Interviewer: The target is a LytTR family transcriptional regulator from Alphaproteobacteria: MAPRPKFLDRLPPRLYGAALYAVEAQDHYLQVYTSRGTDLILLRMSDAIDELGGIEGARVHRSWWIARSAIVKSIKTNGKAMLTLSGDLEVPVSRSYVRALRELGWI

The starting antibody Fv, with heavy (HC) and light (LC) chains each numbered sequentially, is: VH: EVQLVESGGGLVQPGGSLRLSCAASGFTIRSYWMHWVRQSPGKGLEWVARIDIKLGVTRYADSVKGRFTISADTSKNTAYLQMNSLRAEDTAIYYCSRSSWNYFGALDYWGQGTLVTVSS VL: DIQMTQSPILLSASVGDRVTITCRASQDIQFNLAWYQQRTNGSPRLLIYSADLLESGVPSRFSGSRSGTDFTLTISSLQPEDEADYYCQQTYLSPYTFGAGTKVEIK

Computed backbone of the complex, before any changes:
């Protein structure tokens, strides 16, 4: 049984058991998107990514990390992309991350 | 107190145009998704359009795509639905509503509705 | 498009009865299901979001549940003011389709 990623311990009890979709940087906070709601966490994106290592996912923008299992579809435009995640959450993919996601076969 | 007030409905001939307005108060529309939903006796509730104002992304039902345009003016805290090439089947009460990710896209406040009748 | 099959179309019950309304989604929508009440001449009112979370100000006799793609709205003890139309809506992916509705009548 794989250990639970440490990031999930930061979530409030109301989000326990929820599927993680994405993490968005907002100034000094991260907005966490799950199947059961959102929350704000005081943490830097780089530290969050270290704690998310047990979940298949990737940074797709300087302000966004997403879970692979949450991707529903993608649209490519002008060297950038837009992802639609579960619950119709829309996430931009910046030019610098498009190649990496393409190599992973996620887009 | 959150309020949404629709206006601009009326009687119009097939092929005509109308513009609906949704004046919002008690919240800033830029922070939400704004929606139009219509209701008719024959089709019940039908989602029509959504705008994510922060990202500038719009979505439409297939039945209205190419004919209707959702937009917003954040300085007036108002969303709009421009309806062109109207057909009899567009006859309905049109509701404005809002959603956010915190409610998983659920429509937590609705306006009173404005009636659009498309008839000769 | 995701179809929402709602049943029954008409439900007639007495004050104090437990009533149950169901919706089935044509594909997995996770917990992205909302329930609305619409009284005669009124606008829809949100009751339940995320399949089982009660909206603020909604009486506790209302509850929602999910089993796979089957969703249930329950009124534990029907009150006269609960006479209304009830609709489910999937909020997983656009177009955000509604069920056909259930009319609840008091006998």
């Amino acid at each position: 049984m794989a250990p639970r990623p440490k990031f999930l311990d930061r979530l409030p009890p109301r989000l326990y058991g929820a599927a993680l979709y994405a993490v968005e940087a907002q100034d000094h906070y991260l907005q966490v998107y799950t199947s059961r709601g959102t929350d704000l966490i005081l943490l830097r994106m780089s530290d969050a990514i270290d704690e998310l290592g047990g979940i298949e996912g990737a940074r797709v923008h300087r302000s966004w990390w997403i879970a692979r299992s949450a991707i529903v579809k993608s649209i490519k435009t002008n060297g950038k992309a837009m992802l639609t995640l579960s619950g119709d959450l829309e996430v931009p993919v910046s030019r610098s991350y498009v190649r990496a996601l393409r190599e992973l076969g996620w887009i | 107190e959150v309020q949404l007030v629709e206006s601009g409905g009326g009687l119009v001939q097939p092929g005509g145009s109308l513009r609906l307005s949704c004046a919002a108060s008690g919240f800033t529309i830029r922070s939400y998704w704004m929606h139009w939903v219509r209701q008719s006796p024959g089709k019940g509730l039908e989602w029509v359009a959504r705008i994510d104002i922060k990202l500038g992304v719009t979505r439409y039902a297939d039945s209205v795509k190419g004919r209707f345009t959702i937009s917003a003016d954040t300085s007036k805290n108002t969303a709009y639905l421009q309806m062109n090439s109207l057909r009899a089947e567009d006859t309905a009460i049109y509701y404005c509503s809002r959603s956010s990710w915190n409610y998983f896209g659920a429509l937590d406040y609705w306006g009173q509705g404005t009636l659009v009748t498309v008839s000769s | 498009d995701i179809q929402m099959t709602q049943s029954p179309i008409l439900l007639s019950a007495s004050v104090g009865d437990r009533v149950t309304i169901t919706c089935r989604a044509s594909q997995d929508i996770q917990f992205n299901l909302a329930w609305y009440q619409q009284r005669t001449n009124g606008s829809p009112r949100l009751l339940i979001y995320s399949a089982d979370l009660l909206e603020s100000g909604v009486p506790s006799r209302f509850s929602g549940s999910r089993s796979g793609t089957d969703f249930t709205l329950t009124i534990s003890s029907l009150q006269p003011e609960d006479e209304a139309d009830y609709y489910c809506q999937q909020t997983y992916l656009s177009p955000y389709t509604f069920g056909a509705g259930t009319k609840v009548e008091i006998k």

Designer: Every structure and binding effect here is inferred by computation, not measured.

Interviewer: What happens in the first trial, with LC L53K and Y92F?

Designer: The pair is expected to give a weaker binder. LC Leu53 grazes target Arg36, while LC Tyr92 rests against target Ser86 and shares a backbone hydrogen bond with Asp88. The variant cannot be placed reliably on the target. Lysine near arginine may be unfavorable, or the lost hydroxyl may matter; this trial cannot separate them.

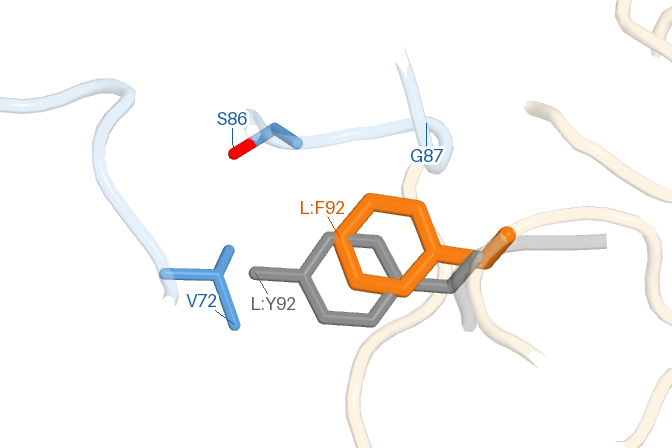
LC Y92F near target Val72, Ser86 and Gly87, with the old side chain gray, the new one orange and target residues blue. In every panel, a dashed line is a polar contact in that particular model; the discussion ignores those that don't recur across predictions.

Interviewer: And LC Y92T alone?

Designer: It too is expected to be a weaker binder than the start. The short, branched threonine may fail to cover target Ser86 as tyrosine does, but the modelled complex is too uncertain to tell.

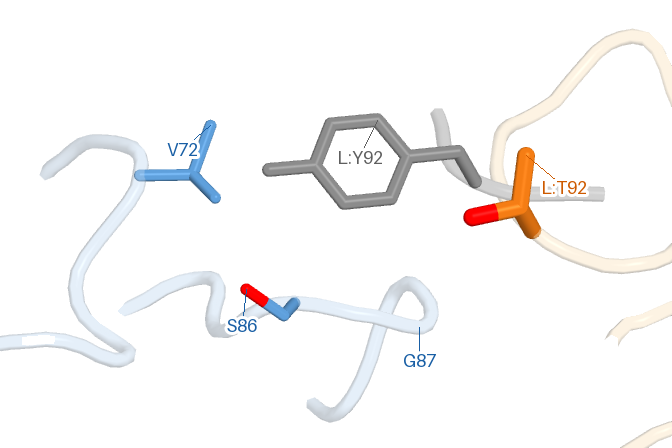
LC Y92T beside target Val72, Ser86 and Gly87.

Interviewer: What does LC Q30E do?

Designer: The expectation is a weaker binder, so the starting design stays. LC Gln30, in CDR-L1, only brushes target Tyr21. Glutamate adds negative charge and leaves no dependable binding arrangement, which so marginal a contact does not explain.

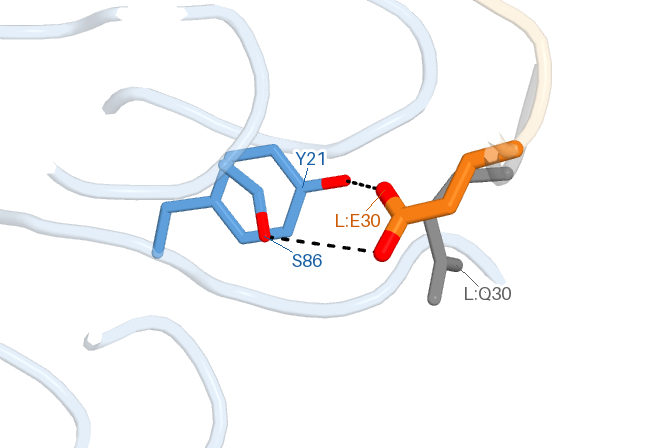
LC Q30E with target Tyr21 and Ser86.

Interviewer: How does LC Y92Q fare?

Designer: It is expected to bind about equally well, and is not kept. Glutamine preserves the packing against target Ser86 and the backbone bond with Asp88, and adds hydrogen bonds to Ser86 and the Gly87 backbone. These may compensate for losing the ring.

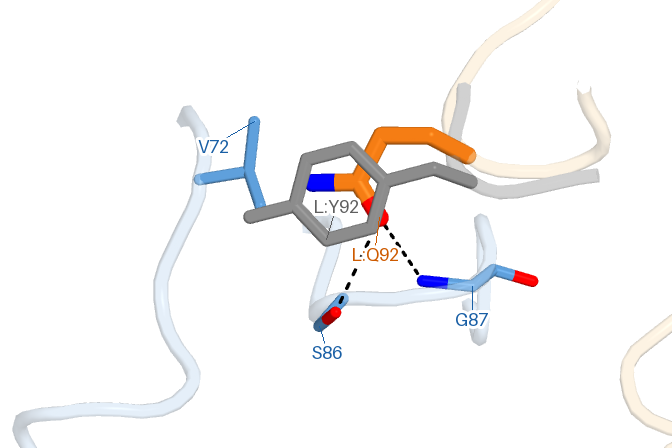
LC Y92Q near target Val72, Ser86 and Gly87.

Interviewer: What about HC D52N?

Designer: This is expected to be a stronger binder, and becomes the best design so far. HC Asp52, in CDR-H2, holds a negative charge close to target Glu90. Asparagine is similar in size but neutral, and hydrogen-bonds to that glutamate, probably turning a repulsion into an attraction.

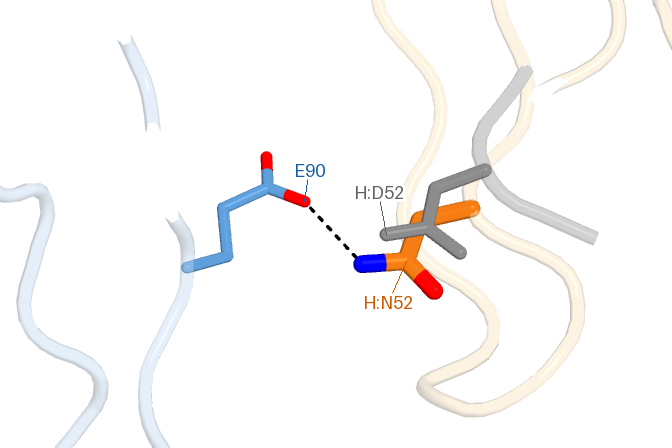
HC D52N beside target Glu90.

Interviewer: On that design, what comes of HC N102Q?

Designer: Predicted binding is essentially unchanged, so asparagine stays. HC Asn102, in CDR-H3, hydrogen-bonds to target Gln31 and Thr38, whereas the longer glutamine just skims Thr38. New packing between HC Trp33 and target Glu90 may offset the loss.

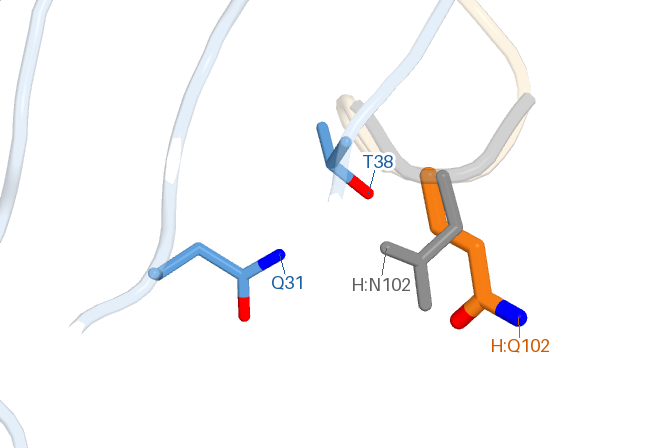
HC N102Q with target Gln31 and Thr38.

Interviewer: And HC V57T?

Designer: A stronger binder is expected, and the replacement carries forward. HC Val57 lies against target Glu90. Threonine keeps that shape and contact while adding a hydrogen bond, which plausibly suits a carboxylate better. Elsewhere, HC Trp33 gains contact with Glu90, and HC Asn102 loses its bond to target Gln31.

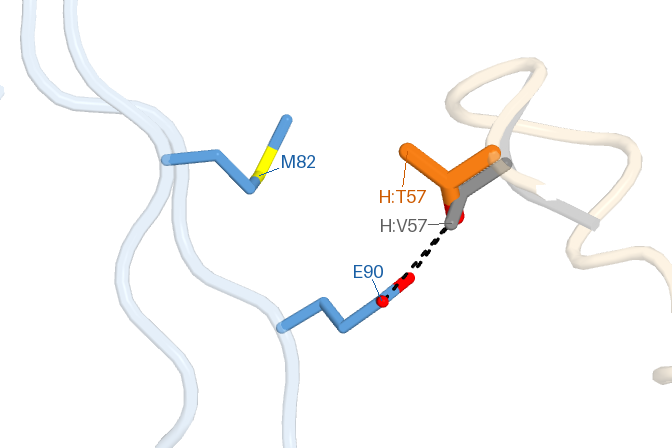
HC V57T near target Met82 and Glu90.

Interviewer: What is the effect of LC Y92K?

Designer: It is expected to be a far weaker binder. In the best design so far, LC Tyr92 covers target Ser86 and Gly87 and hydrogen-bonds to Ser86 and the Asp88 backbone. With lysine, no trustworthy complex emerges. Partly burying a charge here may be costly.

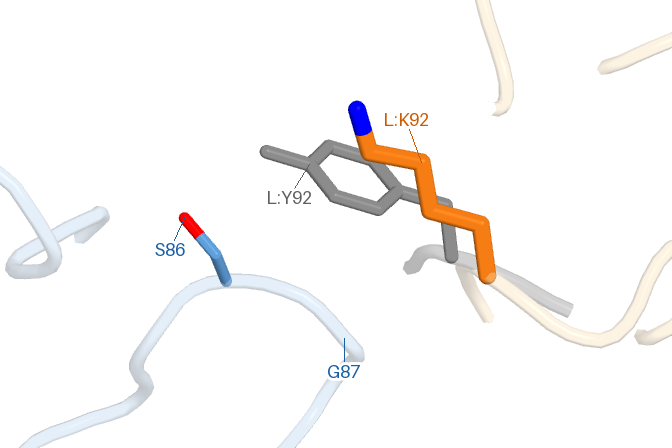
LC Y92K beside target Ser86 and Gly87.

Interviewer: How about LC L93I?

Designer: The prediction is a weaker binder, so leucine stays. LC Leu93, in CDR-L3, sits against target Asp88, while isoleucine only grazes Val72, Lys73 and Asp88. Branching nearer the backbone may fit less well in this setting, even though HC Phe104 gains contact with target Ser35.

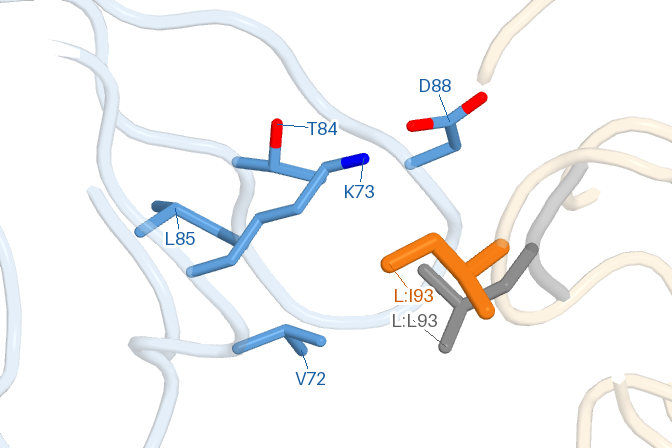
LC L93I among target Val72, Lys73, Thr84 and Asp88.

Interviewer: What do LC L53Y and Y96R do together?

Designer: They are expected to make a stronger binder, and both are kept. LC Leu53 has no steady contact, but tyrosine lies against target Arg36 and hydrogen-bonds to its backbone. LC Arg96 replaces tyrosine's hydrogen bond to target Asp88 with a salt bridge, complementing the acid's charge. LC Ser50 also gains bonds to Arg36, while LC Leu93 loses its packing against Asp88. Either replacement, or both, could be responsible.

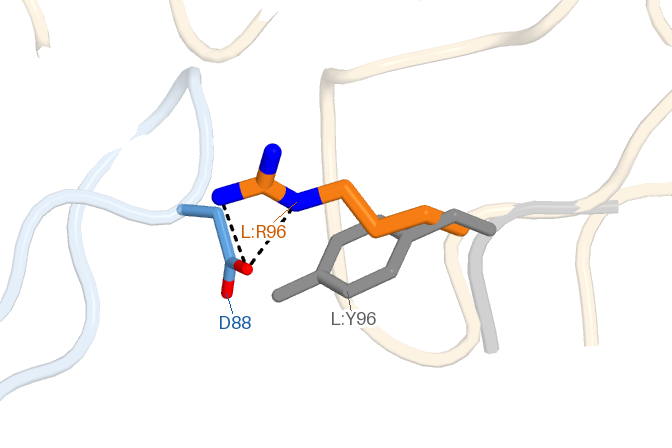
LC Y96R beside target Asp88.

Interviewer: What about HC W33Y, W101F and F104V with LC L93I?

Designer: That combination is expected to be a stronger binder, and becomes the best design so far. HC Trp33 leans on target Asp88 and Glu90, whereas tyrosine hydrogen-bonds to their backbones. HC Phe101 covers the same target residues as tryptophan: Tyr21, Tyr33, Thr38, Gly87 and Leu89. The smaller HC Val104 retains target Ser35 and Arg36 but gives up Gly37.

LC Ile93 reaches target Val72, Lys73 and Thr84, where leucine meets only Val72. Since this replacement is unfavorable alone in an earlier design, its surroundings may now suit it, or the others may outweigh its cost.

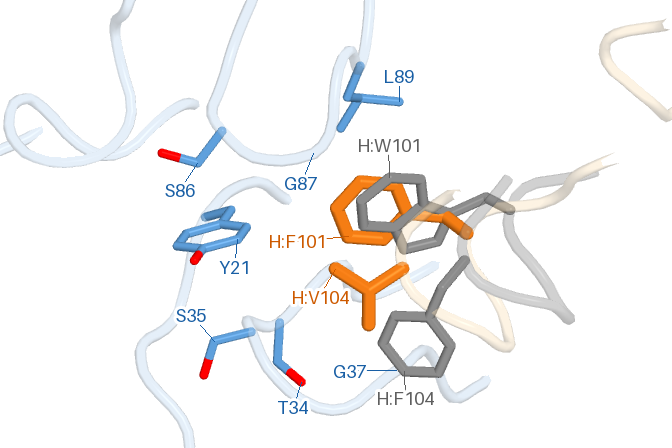
HC W101F and F104V with target residues including Tyr21, Ser35, Gly37 and Leu89.

Interviewer: And HC S99A and N102Q with LC F31S and Y53L?

Designer: The result is expected to be a stronger binder, and all four carry forward. The contacts do not explain why. HC position 99 has no steady contact either way, and HC Gln102 loses asparagine's bond to target Thr38. LC Ser31 gives up phenylalanine's packing against target Arg36 and only brushes Ser35. LC Leu53 still meets Arg36 but lacks the bond that tyrosine by now makes to the target Arg14 backbone.

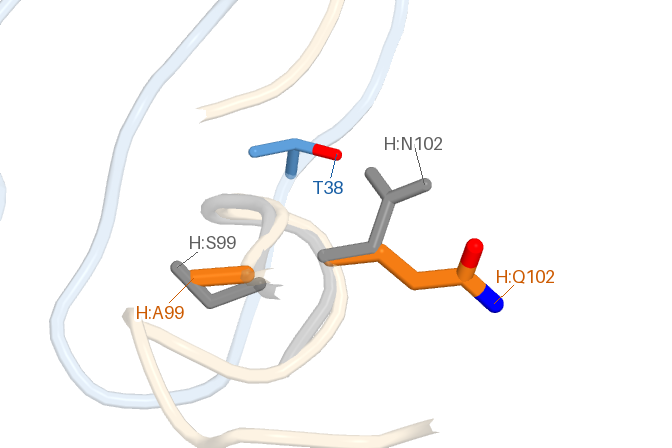
HC N102Q and S99A with target Thr38.

Interviewer: What follows from LC L53V and Y92L?

Designer: A comparable binder is expected, and neither is adopted. The shorter valine scarcely reaches target Arg36. LC Leu92 preserves tyrosine's packing against target Val72 and Ser86 and its backbone bonds with Gly87 and Asp88, suggesting that an aromatic ring is dispensable here.

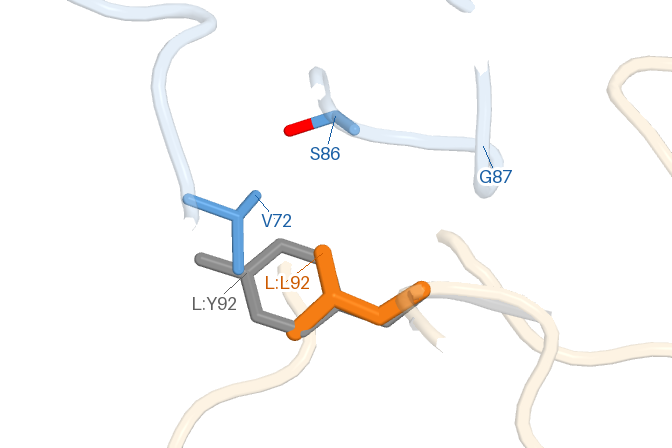
LC Y92L near target Val72, Ser86 and Gly87.

Interviewer: How does LC Y92Q fare on the best design so far?

Designer: Expected binding is again about the same, so tyrosine stays. Glutamine keeps the packing against target Val72 and Ser86 and the backbone bond with Asp88. It trades the Gly87 backbone bond for a hydrogen bond to Ser86, apparently an even exchange.

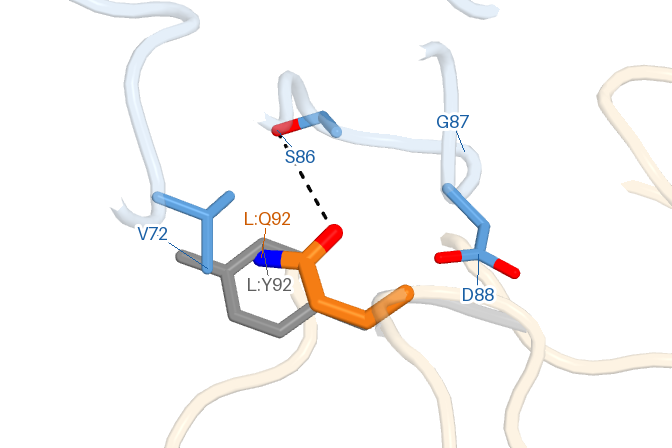
LC Y92Q with target Val72, Ser86, Gly87 and Asp88.

Interviewer: What about HC L55Q with LC S50R, L53N and Y92G?

Designer: A much weaker binder is expected, and the set is dropped. Beforehand, HC Leu55 nestles against target Met82, Glu90 and Pro92, LC Ser50 bonds to the target Ser35 backbone, and LC Leu53 touches target Arg36. Afterward, the antibody's placement is unresolved. Losing two nonpolar side chains, adding positive charge near Arg36 and stripping the side chain from LC position 92 could all contribute.

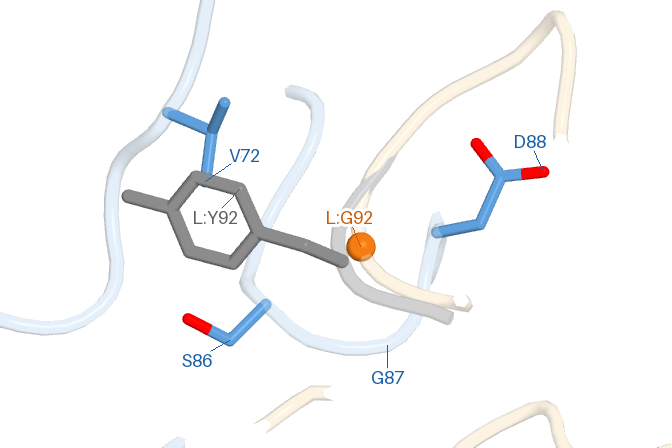
LC Y92G beside target Val72, Ser86, Gly87 and Asp88.

Interviewer: And HC F101K with LC I93N?

Designer: This variant is expected to be a weaker binder, so neither is kept. HC Phe101 rests on target Tyr33 and Leu89, while lysine only skims Gln31, Tyr33 and Thr38. LC Asn93 keeps target Val72 but loses Lys73 and Thr84. Both replacements exchange nonpolar bulk for polar groups, probably loosening the fit.

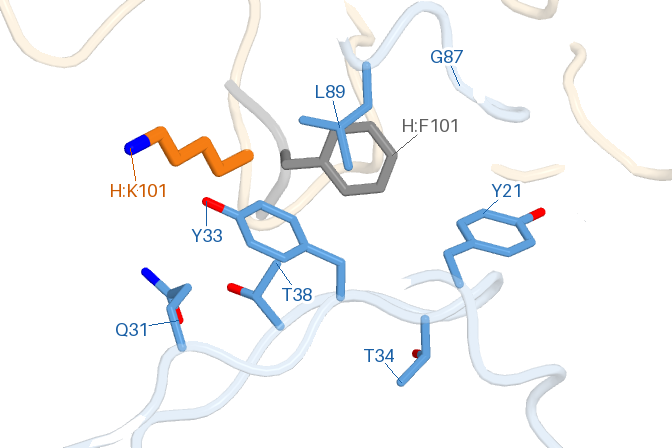
HC F101K among target residues including Gln31, Tyr33, Thr38 and Leu89.

Interviewer: What does HC F101W do?

Designer: It is expected to be a similarly strong binder, so phenylalanine stays. Tryptophan retains target Tyr33 and Leu89 and also reaches Thr38, Gly87 and Asp88. The smaller ring seems to supply the packing that matters.

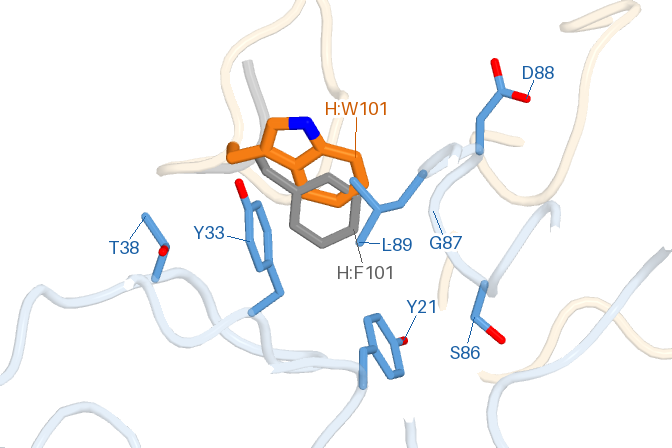
HC F101W with target residues including Tyr33, Thr38, Gly87, Asp88 and Leu89.

Interviewer: Which design is best overall?

Designer: The one from the twelfth trial, which is expected to be a far stronger binder than the start and has a confidently predicted interface. It carries HC W33Y, D52N, V57T, S99A, W101F, N102Q and F104V, plus LC F31S, L93I and Y96R: VH: EVQLVESGGGLVQPGGSLRLSCAASGFTIRSYYMHWVRQSPGKGLEWVARINIKLGTTRYADSVKGRFTISADTSKNTAYLQMNSLRAEDTAIYYCSRASFQYVGALDYWGQGTLVTVSS VL: DIQMTQSPILLSASVGDRVTITCRASQDIQSNLAWYQQRTNGSPRLLIYSADLLESGVPSRFSGSRSGTDFTLTISSLQPEDEADYYCQQTYISPRTFGAGTKVEIK

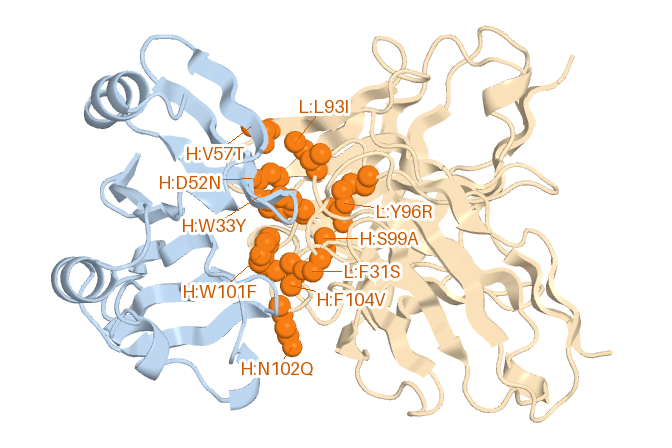
The whole final complex, with the target pale blue, the binder pale orange and side chains that differ from the start as orange spheres.

Interviewer: What does this target want from a binder?

Designer: The predictions favor positive charges and hydrogen-bond donors around target Asp88 and Glu90. HC Arg50, HC Arg59 and LC Arg96 supply salt bridges, while HC Tyr33, Asn52 and Thr57 supply hydrogen bonds. The last two have the clearest support, since each improves predicted binding as a single replacement. Target Arg36 takes an acidic partner, LC Asp52, with packing from LC Leu53 and HC Val104.

They also favor an aromatic ring at HC 101 against target Tyr33 and Leu89, and nonpolar side chains at HC 55, near target Met82, and LC 93, near target Val72, though that evidence comes largely from combined replacements. LC 92 accepts tyrosine, glutamine or leucine, each preserving contact with target Ser86 and the backbone bond with Asp88.

The predictions argue against an acid at HC 52 or LC 30, against lysine or threonine at LC 92, and against trading several packing side chains for polar ones at once.